Mutating a nanobody against ThiS

The target is the bacterial thiamine biosynthesis protein ThiS, a small sulfur carrier. The site is a patch of its beta strands and neighboring loops, where nonpolar side chains lie among charged ones.

Target sequence: MEIQVNGKKMELEQAVTLEELVTMLKYDKRQIAAEVNLEIIEKDKYTEVMLKEGDVVEIVSFMGGGSL

Starting nanobody (VHH): QVQLQESGGGLVQAGGSLRLSCTTSGFIRSIALVSWFRQAPGEEREFVGAILKVDGITDYADSVKGRFTISRDNAKNTFYLQMNSLKTEDTAVYYCAARVFPRSFGGPGNPFDYWGQGTQVTVSS

Predicted starting complex, target first:
Amino acid sequence: MEIQVNGKKMELEQAVTLEELVTMLKYDKRQIAAEVNLEIIEKDKYTEVMLKEGDVVEIVSFMGGGSL
Amino acid sequence: QVQLQESGGGLVQAGGSLRLSCTTSGFIRSIALVSWFRQAPGEEREFVGAILKVDGITDYADSVKGRFTISRDNAKNTFYLQMNSLKTEDTAVYYCAARVFPRSFGGPGNPFDYWGQGTQVTVSS
């Protein structure tokens, strides 16, 4: 399946939750904010949001916080 | 599209306290987080701390942990930097900045970071 993350296409072998996606991308979820299809997703919902074909994910991290 | 304005800077004695405000306006719904930075004369701009707008989670540079606290008042679209136990080395121009969510349709070529003009904090011994 294919999604977009920060404007880049990303191919996934299987469906993943937002939690799994941010872990795969090596983000610390305490240092980011995330939107799926223009809706901000609260941290306690990351495990409940299942990403699907064509989803648009945007992830923003602290401007001067740690690197990844 | 997003404007930020700092206020509350001034002269304060070492050991004292000061609270800075960062008022946001414009397309504020796009703001993901607000950060505070500072720059002393002849130095590089230094990260001070940040707050996630929706979750309220904060992070701080080691040099200010335990002394500085960032908070928000979403009803007033304002972010605060409470500075306690101030030291002369805290003397700097303090800036707030907003990082916004990129637009999904090709993310703008525009900077997605917006900056205030800065406010001077001077800590005298």
């Amino acid at each position: 399946m294919e999604i977009q993350v920060n404007g880049k296409k990303m191919e996934l072998e299987q469906a993943v939750t937002l939690e799994e996606l941010v872990t795969m991308l090596k983000y610390d979820k305490r240092q980011i904010a995330a939107e799926v299809n223009l809706e901000i997703i609260e941290k306690d919902k990351y495990t409940e949001v299942m990403l699907k074909e064509g989803d648009v994910v945007e992830i923003v991290s602290f401007m001067g916080g740690g690197s990844l | 599209q997003v404007q930020l304005q700092e206020s509350g800077g001034g002269l304060v004695q070492a050991g004292g306290s000061l609270r800075l405000s960062c008022t946001t306006s414009g397309f504020i719904r796009s703001i993901a987080l607000v950060s505070w930075f500072r720059q002393a004369p002849g130095e590089e701009r230094e990260f001070v701390g940040a707050i996630l707008k929706v979750d309220g989670i904060t992070d701080y540079a080691d040099s200010v942990k335990g002394r500085f606290t960032i908070s928000r008042d979403n009803a007033k679209n304002t972010f605060y930097l409470q500075m306690n136990s101030l030291k002369t080395e805290d003397t700097a121009v303090y800036y707030c900045a907003a990082r916004v969510f990129p637009r999904s349709f090709g993310g703008p070529g525009n900077p997605f970071d917006y900056w205030g003009q800065g406010t001077q904090v001077t800590v005298s011994s």

Structures and binding outcomes alike come from predictions of the interface, with no experiment behind them. Numbering is sequential along each chain and follows no antibody scheme. Every mutation is made in the binder, on the best design so far, called the template.

Step 1 is R99W in CDR3, where the arginine lies against target V60 and M63 and hydrogen bonds to the backbone of target S61. The variant is predicted to bind worse and is dropped. It cannot be placed reliably, perhaps because a rigid indole lacks arginine's flexible, polar reach.

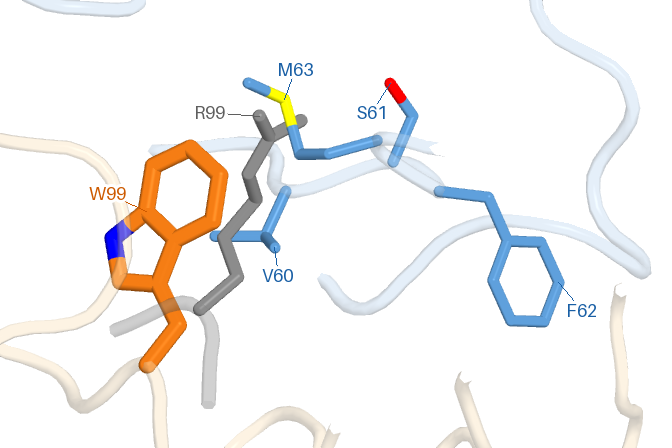
R99W near target V60, S61, F62 and M63, with the old side chain gray, the new one orange and target residues blue. Dashes in these pictures mark polar contacts in a single prediction; the text follows the consensus of the predictions, so the two can differ.

Step 2, V54I, enlarges a CDR2 side chain resting on target I40. Predicted binding is essentially unchanged, and the template stays. The isoleucine meets target E42 instead, while binder L52 picks up target Q31, apparently an even trade.

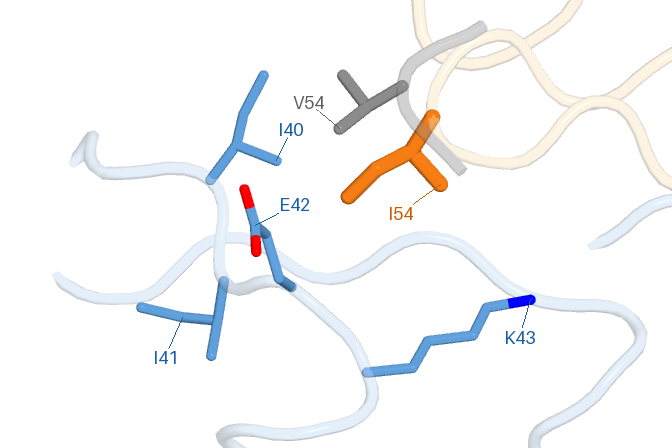
V54I with target I40, E42 and K43.

Step 3 is F101H in CDR3. The phenylalanine covers target A33, A34, E35, I40, E58 and V60. The predicted effect is strongly negative, and F101 stays. No dependable binding mode emerges; the smaller, more polar histidine probably covers this patch poorly.

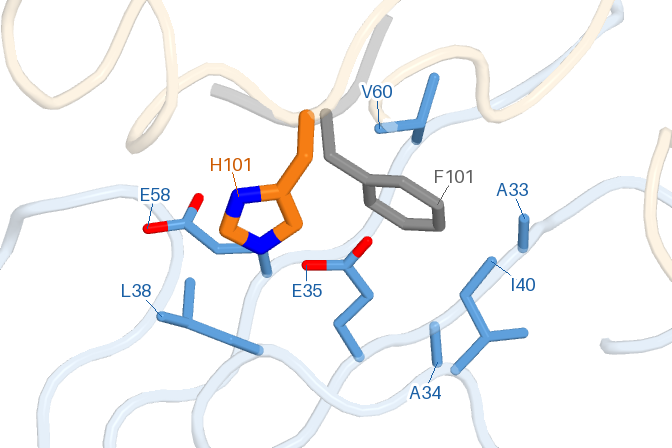
F101H among target A33, A34, E35, I40, E58 and V60.

Step 4 pairs I57V in CDR2 with F105H in CDR3. I57 leans on target R30, while F105 has no lasting contact. The pair is predicted to bind better and becomes the template. V57 now meets target F62, binder L52 adds target Q31, and binder S104 hydrogen bonds to target E35. H105 has no steady partner at this stage. CDR2 may fit more closely, but neither mutation can be credited alone.

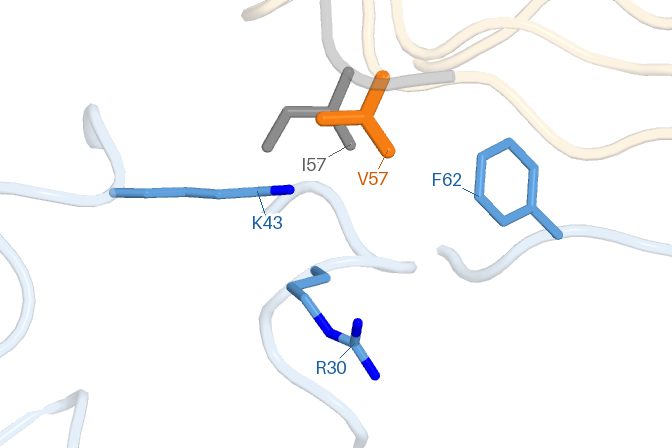
I57V with target R30, K43 and F62.

Step 5, F112P, replaces a CDR3 residue with no regular target contact. The prediction is about level, so F112 stays. The binder shifts, and its F47, R99 and R103 lose target G64, M63 and E58, respectively, which suggests that these contacts are dispensable.

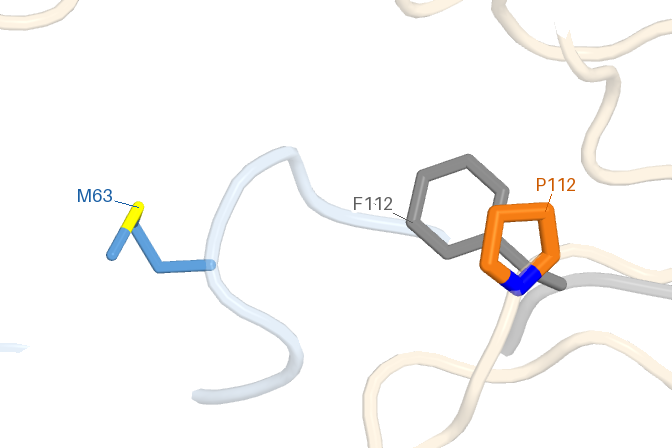
F112P with target M63.

Step 6 is I51V, at a CDR2 position that only grazes target F62. Predicted binding hardly moves, and the template is kept. Valine grazes the same ring. The contacts lost in step 5 disappear again, while binder R99 gains a hydrogen bond to the backbone of target G64, with no evident net benefit.

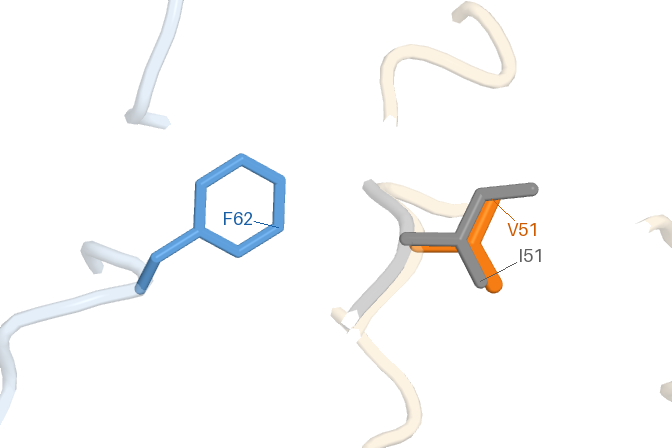
I51V beside target F62.

Step 7 combines T58N in CDR2 with F101I. T58 brushes target F62, and F101 fills the patch around target A33 and V60. The pair comes out far behind in the prediction and is discarded. Its placement is uncertain. Given step 3, loss of the phenyl ring is the likelier cause, though T58N may contribute.

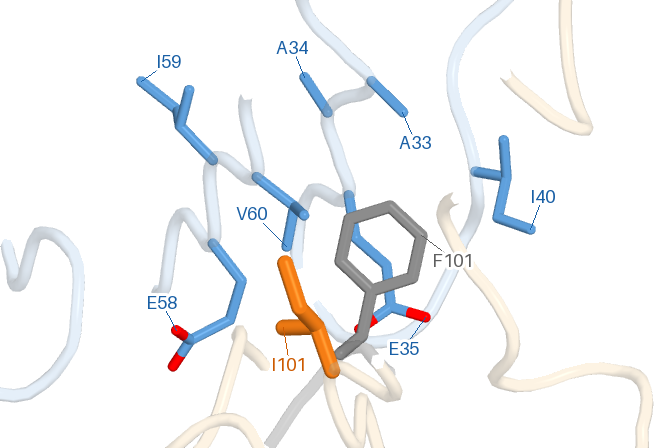
F101I, overlaid on the template's pose, with target A33, E35, I40, E58 and V60.

Step 8, S35G, removes a CDR1 side chain in marginal contact with target M63. The predicted effect is neutral, and serine stays. Glycine has no steady partner. Binder R103 trades target E58 for target L38 and a salt bridge to target E35, binder F47 moves from target G64 to L68, and binder R99 loses target M63. Gains and losses seem to cancel.

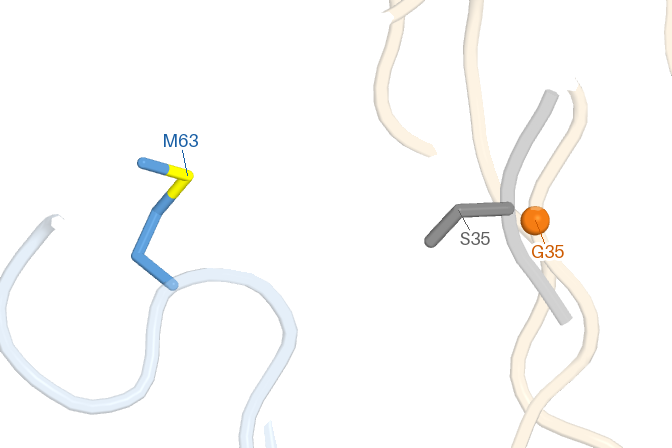
S35G with target M63.

Step 9 makes A50F in CDR2 and R99M. A50 sits against target F62, and R99 against target V60 and M63. The calculation strongly disfavors the pair, which is dropped. No trustworthy complex results. Phenylalanine may crowd target F62, and methionine lacks arginine's hydrogen-bonding tip, but the effects cannot be separated.

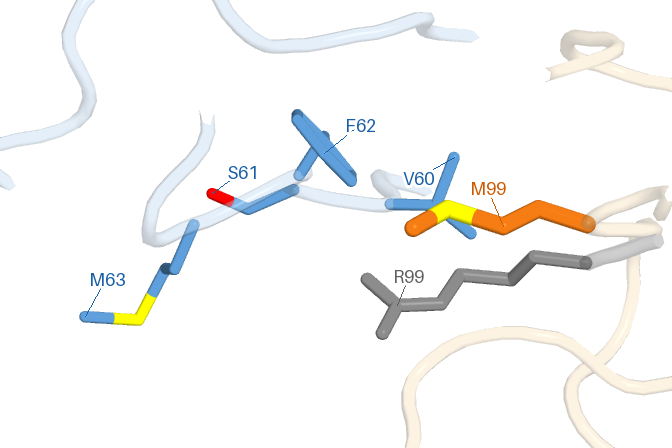
R99M with target V60, S61, F62 and M63.

Step 10 is L52E in CDR2, where leucine nestles against target Q31, I32 and F62. Predicted binding is sharply reduced, so leucine remains. The variant finds no convincing position, probably because burying a carboxylate against nonpolar side chains strips it of water without compensation.

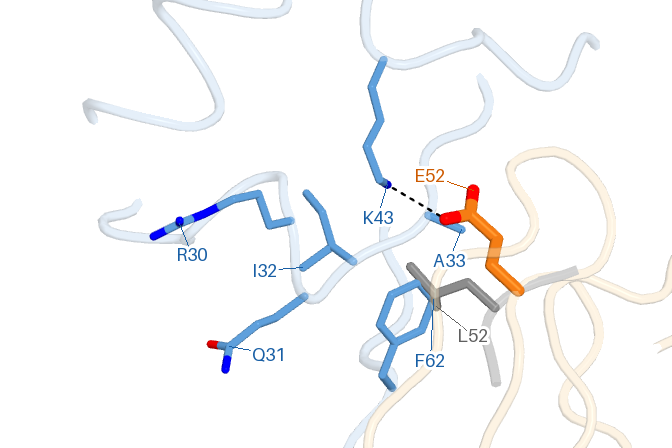
L52E among target Q31, I32, K43 and F62.

Step 11, L33D, changes a CDR1 leucine touching target V60 and F62. The variant is predicted to bind worse and is set aside. Aspartate keeps only target F62 and the binder shifts: its F47, V57 and R99 lose target G64, F62 and M63, respectively, while its F112 reaches target L68. A short, charged side chain seems ill suited to this greasy surface.

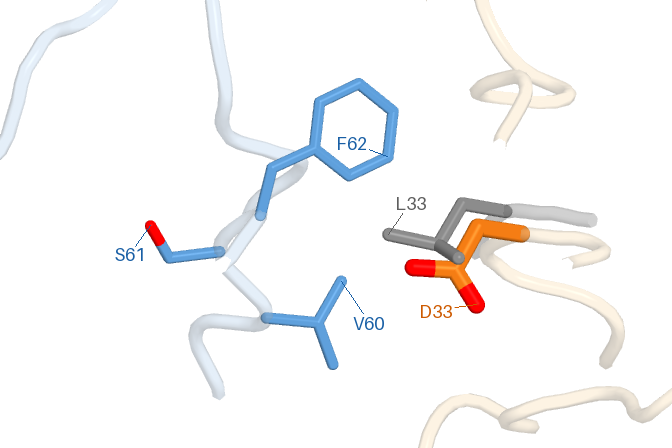
L33D with target V60, S61 and F62.

Step 12 joins I28T in CDR1 to P102G in CDR3. I28 has no persistent partner, and P102 rests on target E58. The pair comes out ahead in the prediction and is the new template. T28 remains free of steady contact, G102 only skims target E58, binder R103 leaves that glutamate, and binder S104 loses its hydrogen bond to target E35. These losses do not explain the gain. Glycine might let the loop relax beside binder F101, but neither mutation is tested alone.

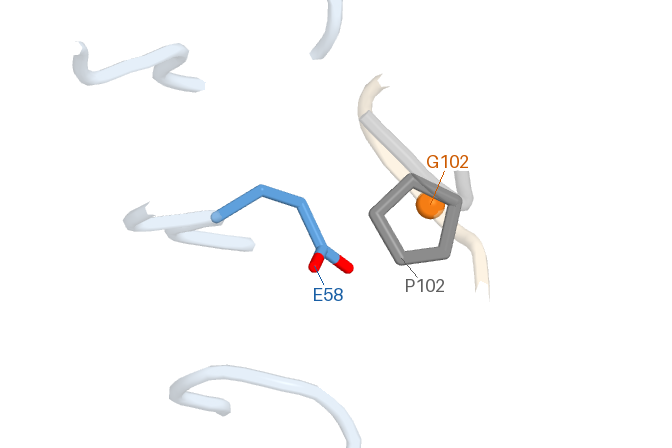
P102G with target E58.

Step 13 makes D55L and D59G in CDR2. D55 forms a salt bridge with target K43, and D59 lies against target F62. The predicted effect is strongly negative, and both aspartates stay. The variant has no reliable docking arrangement. Losing the charge pair, the support for target F62, or both could be responsible.

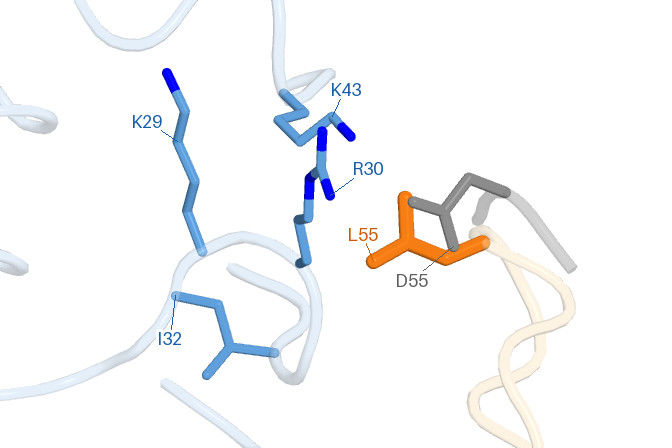
D55L with target K29, R30, I32 and K43.

Step 14 combines V54I with G107A in CDR3. V54 touches target I40, and G107 has no stable contact. Predicted binding is about the same, leaving the template in place. This time I54 keeps target I40, while A107 finds no partner. With step 2, this suggests that either branched side chain serves at position 54.

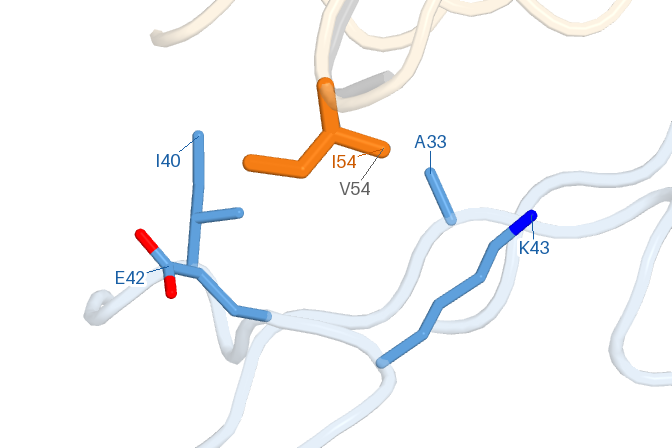
V54I with target A33, I40, E42 and K43.

Step 15 is V100F, at a CDR3 residue in glancing contact with target V60. It is disfavored by the calculation and dropped. Phenylalanine makes the same faint contact, so the contacts offer no explanation; its bulk may disturb the loop between binder R99 and F101.

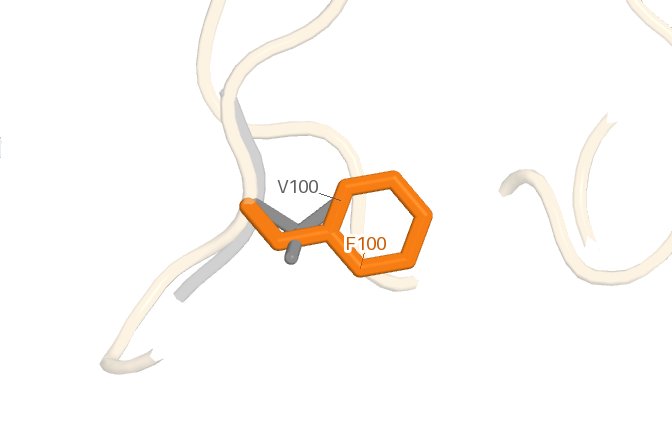
V100F, with no target residue near enough to draw.

Step 16, F112A, trims the CDR3 phenylalanine that lacks a consistent target partner. Predicted binding is improved, and the mutation enters the template. Alanine has no such partner either, so the effect is presumably indirect. Proline gave no gain here on an earlier template, so removing the ring may help only if the backbone is not also constrained.

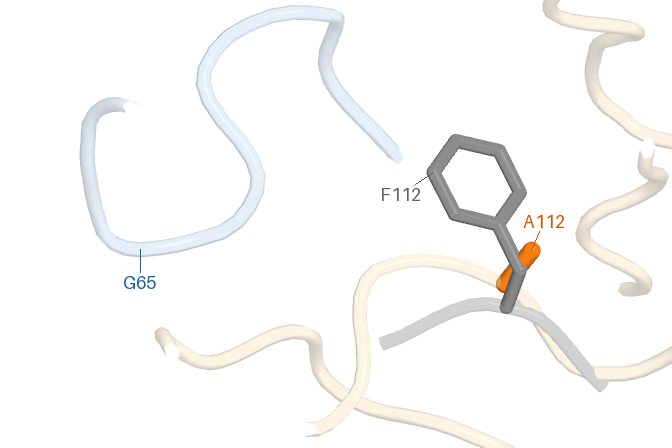
F112A with target G65.

Step 17 pairs S30H in CDR1 with H105Q. S30 touches target I40, and H105 by now lies against target N6 and hydrogen bonds to its backbone. The calculation has no clear preference, and the template stands. H30 hydrogen bonds to target E35, while binder R29 loses its salt bridge to that residue. Q105 keeps the contact with target N6 without the hydrogen bond. The new bond may offset the losses.

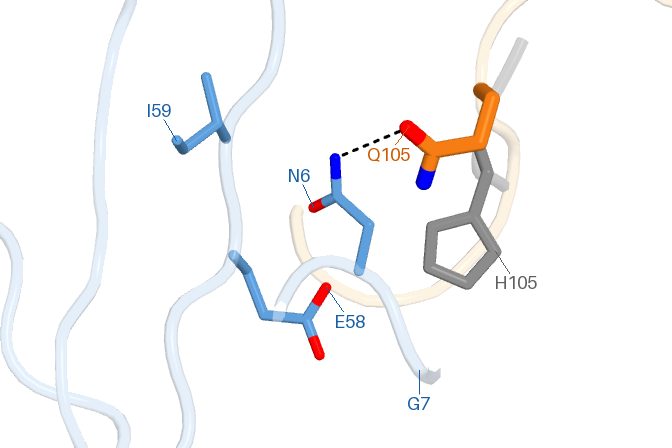
H105Q with target N6, G7, E58 and I59.

Step 18 makes R99P and F101Y. R99 touches target V60 and bonds to the backbone of target S61, while F101 occupies its patch around target A33. The pair is predicted to bind far worse and is discarded. No credible placement is found. Proline cannot supply arginine's hydrogen bond and restricts the loop, and tyrosine's hydroxyl may be hard to bury; either could account for the result.

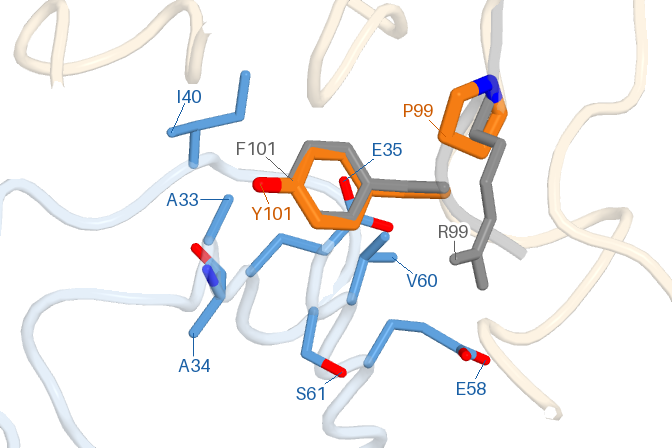
F101Y and R99P with target A33, E35, I40, E58, V60 and S61.

The best design is the template from step 16, carrying I28T, I57V, P102G, F105H and F112A. It is predicted to bind far better than the start, with moderate confidence in the modelled interface.

Final sequence: QVQLQESGGGLVQAGGSLRLSCTTSGFTRSIALVSWFRQAPGEEREFVGAILKVDGVTDYADSVKGRFTISRDNAKNTFYLQMNSLKTEDTAVYYCAARVFGRSHGGPGNPADYWGQGTQVTVSS

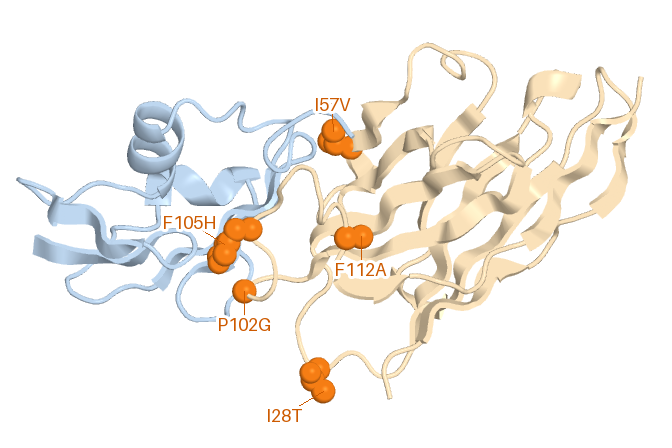
The final complex, with the target pale blue, the binder pale orange and side chains that differ from the start as orange spheres.

Against ThiS, the predictions favor a nonpolar center with polar anchors around it. Binder F101 covers the strand surface around target A33, I40 and V60, and every variant replacing it falls far behind, although only histidine is tested alone. Binder L33, A50, L52 and V57 surround target F62, and valine or isoleucine serves at binder position 54, near target I40. The favored designs keep binder R99 for the backbone of target S61, binder D55 opposite target K43, and binder D59 beside target F62, though the aspartates are only tested together.

The calculations argue against acidic residues at binder positions 33 and 52, replacing R99, and a bulky ring at 100 or possibly 50. Peripheral contacts, such as those to target M63 and G64, appear exchangeable. The predicted gains come with smaller side chains at the edge of the interface or away from it, in designs that leave the central contacts intact.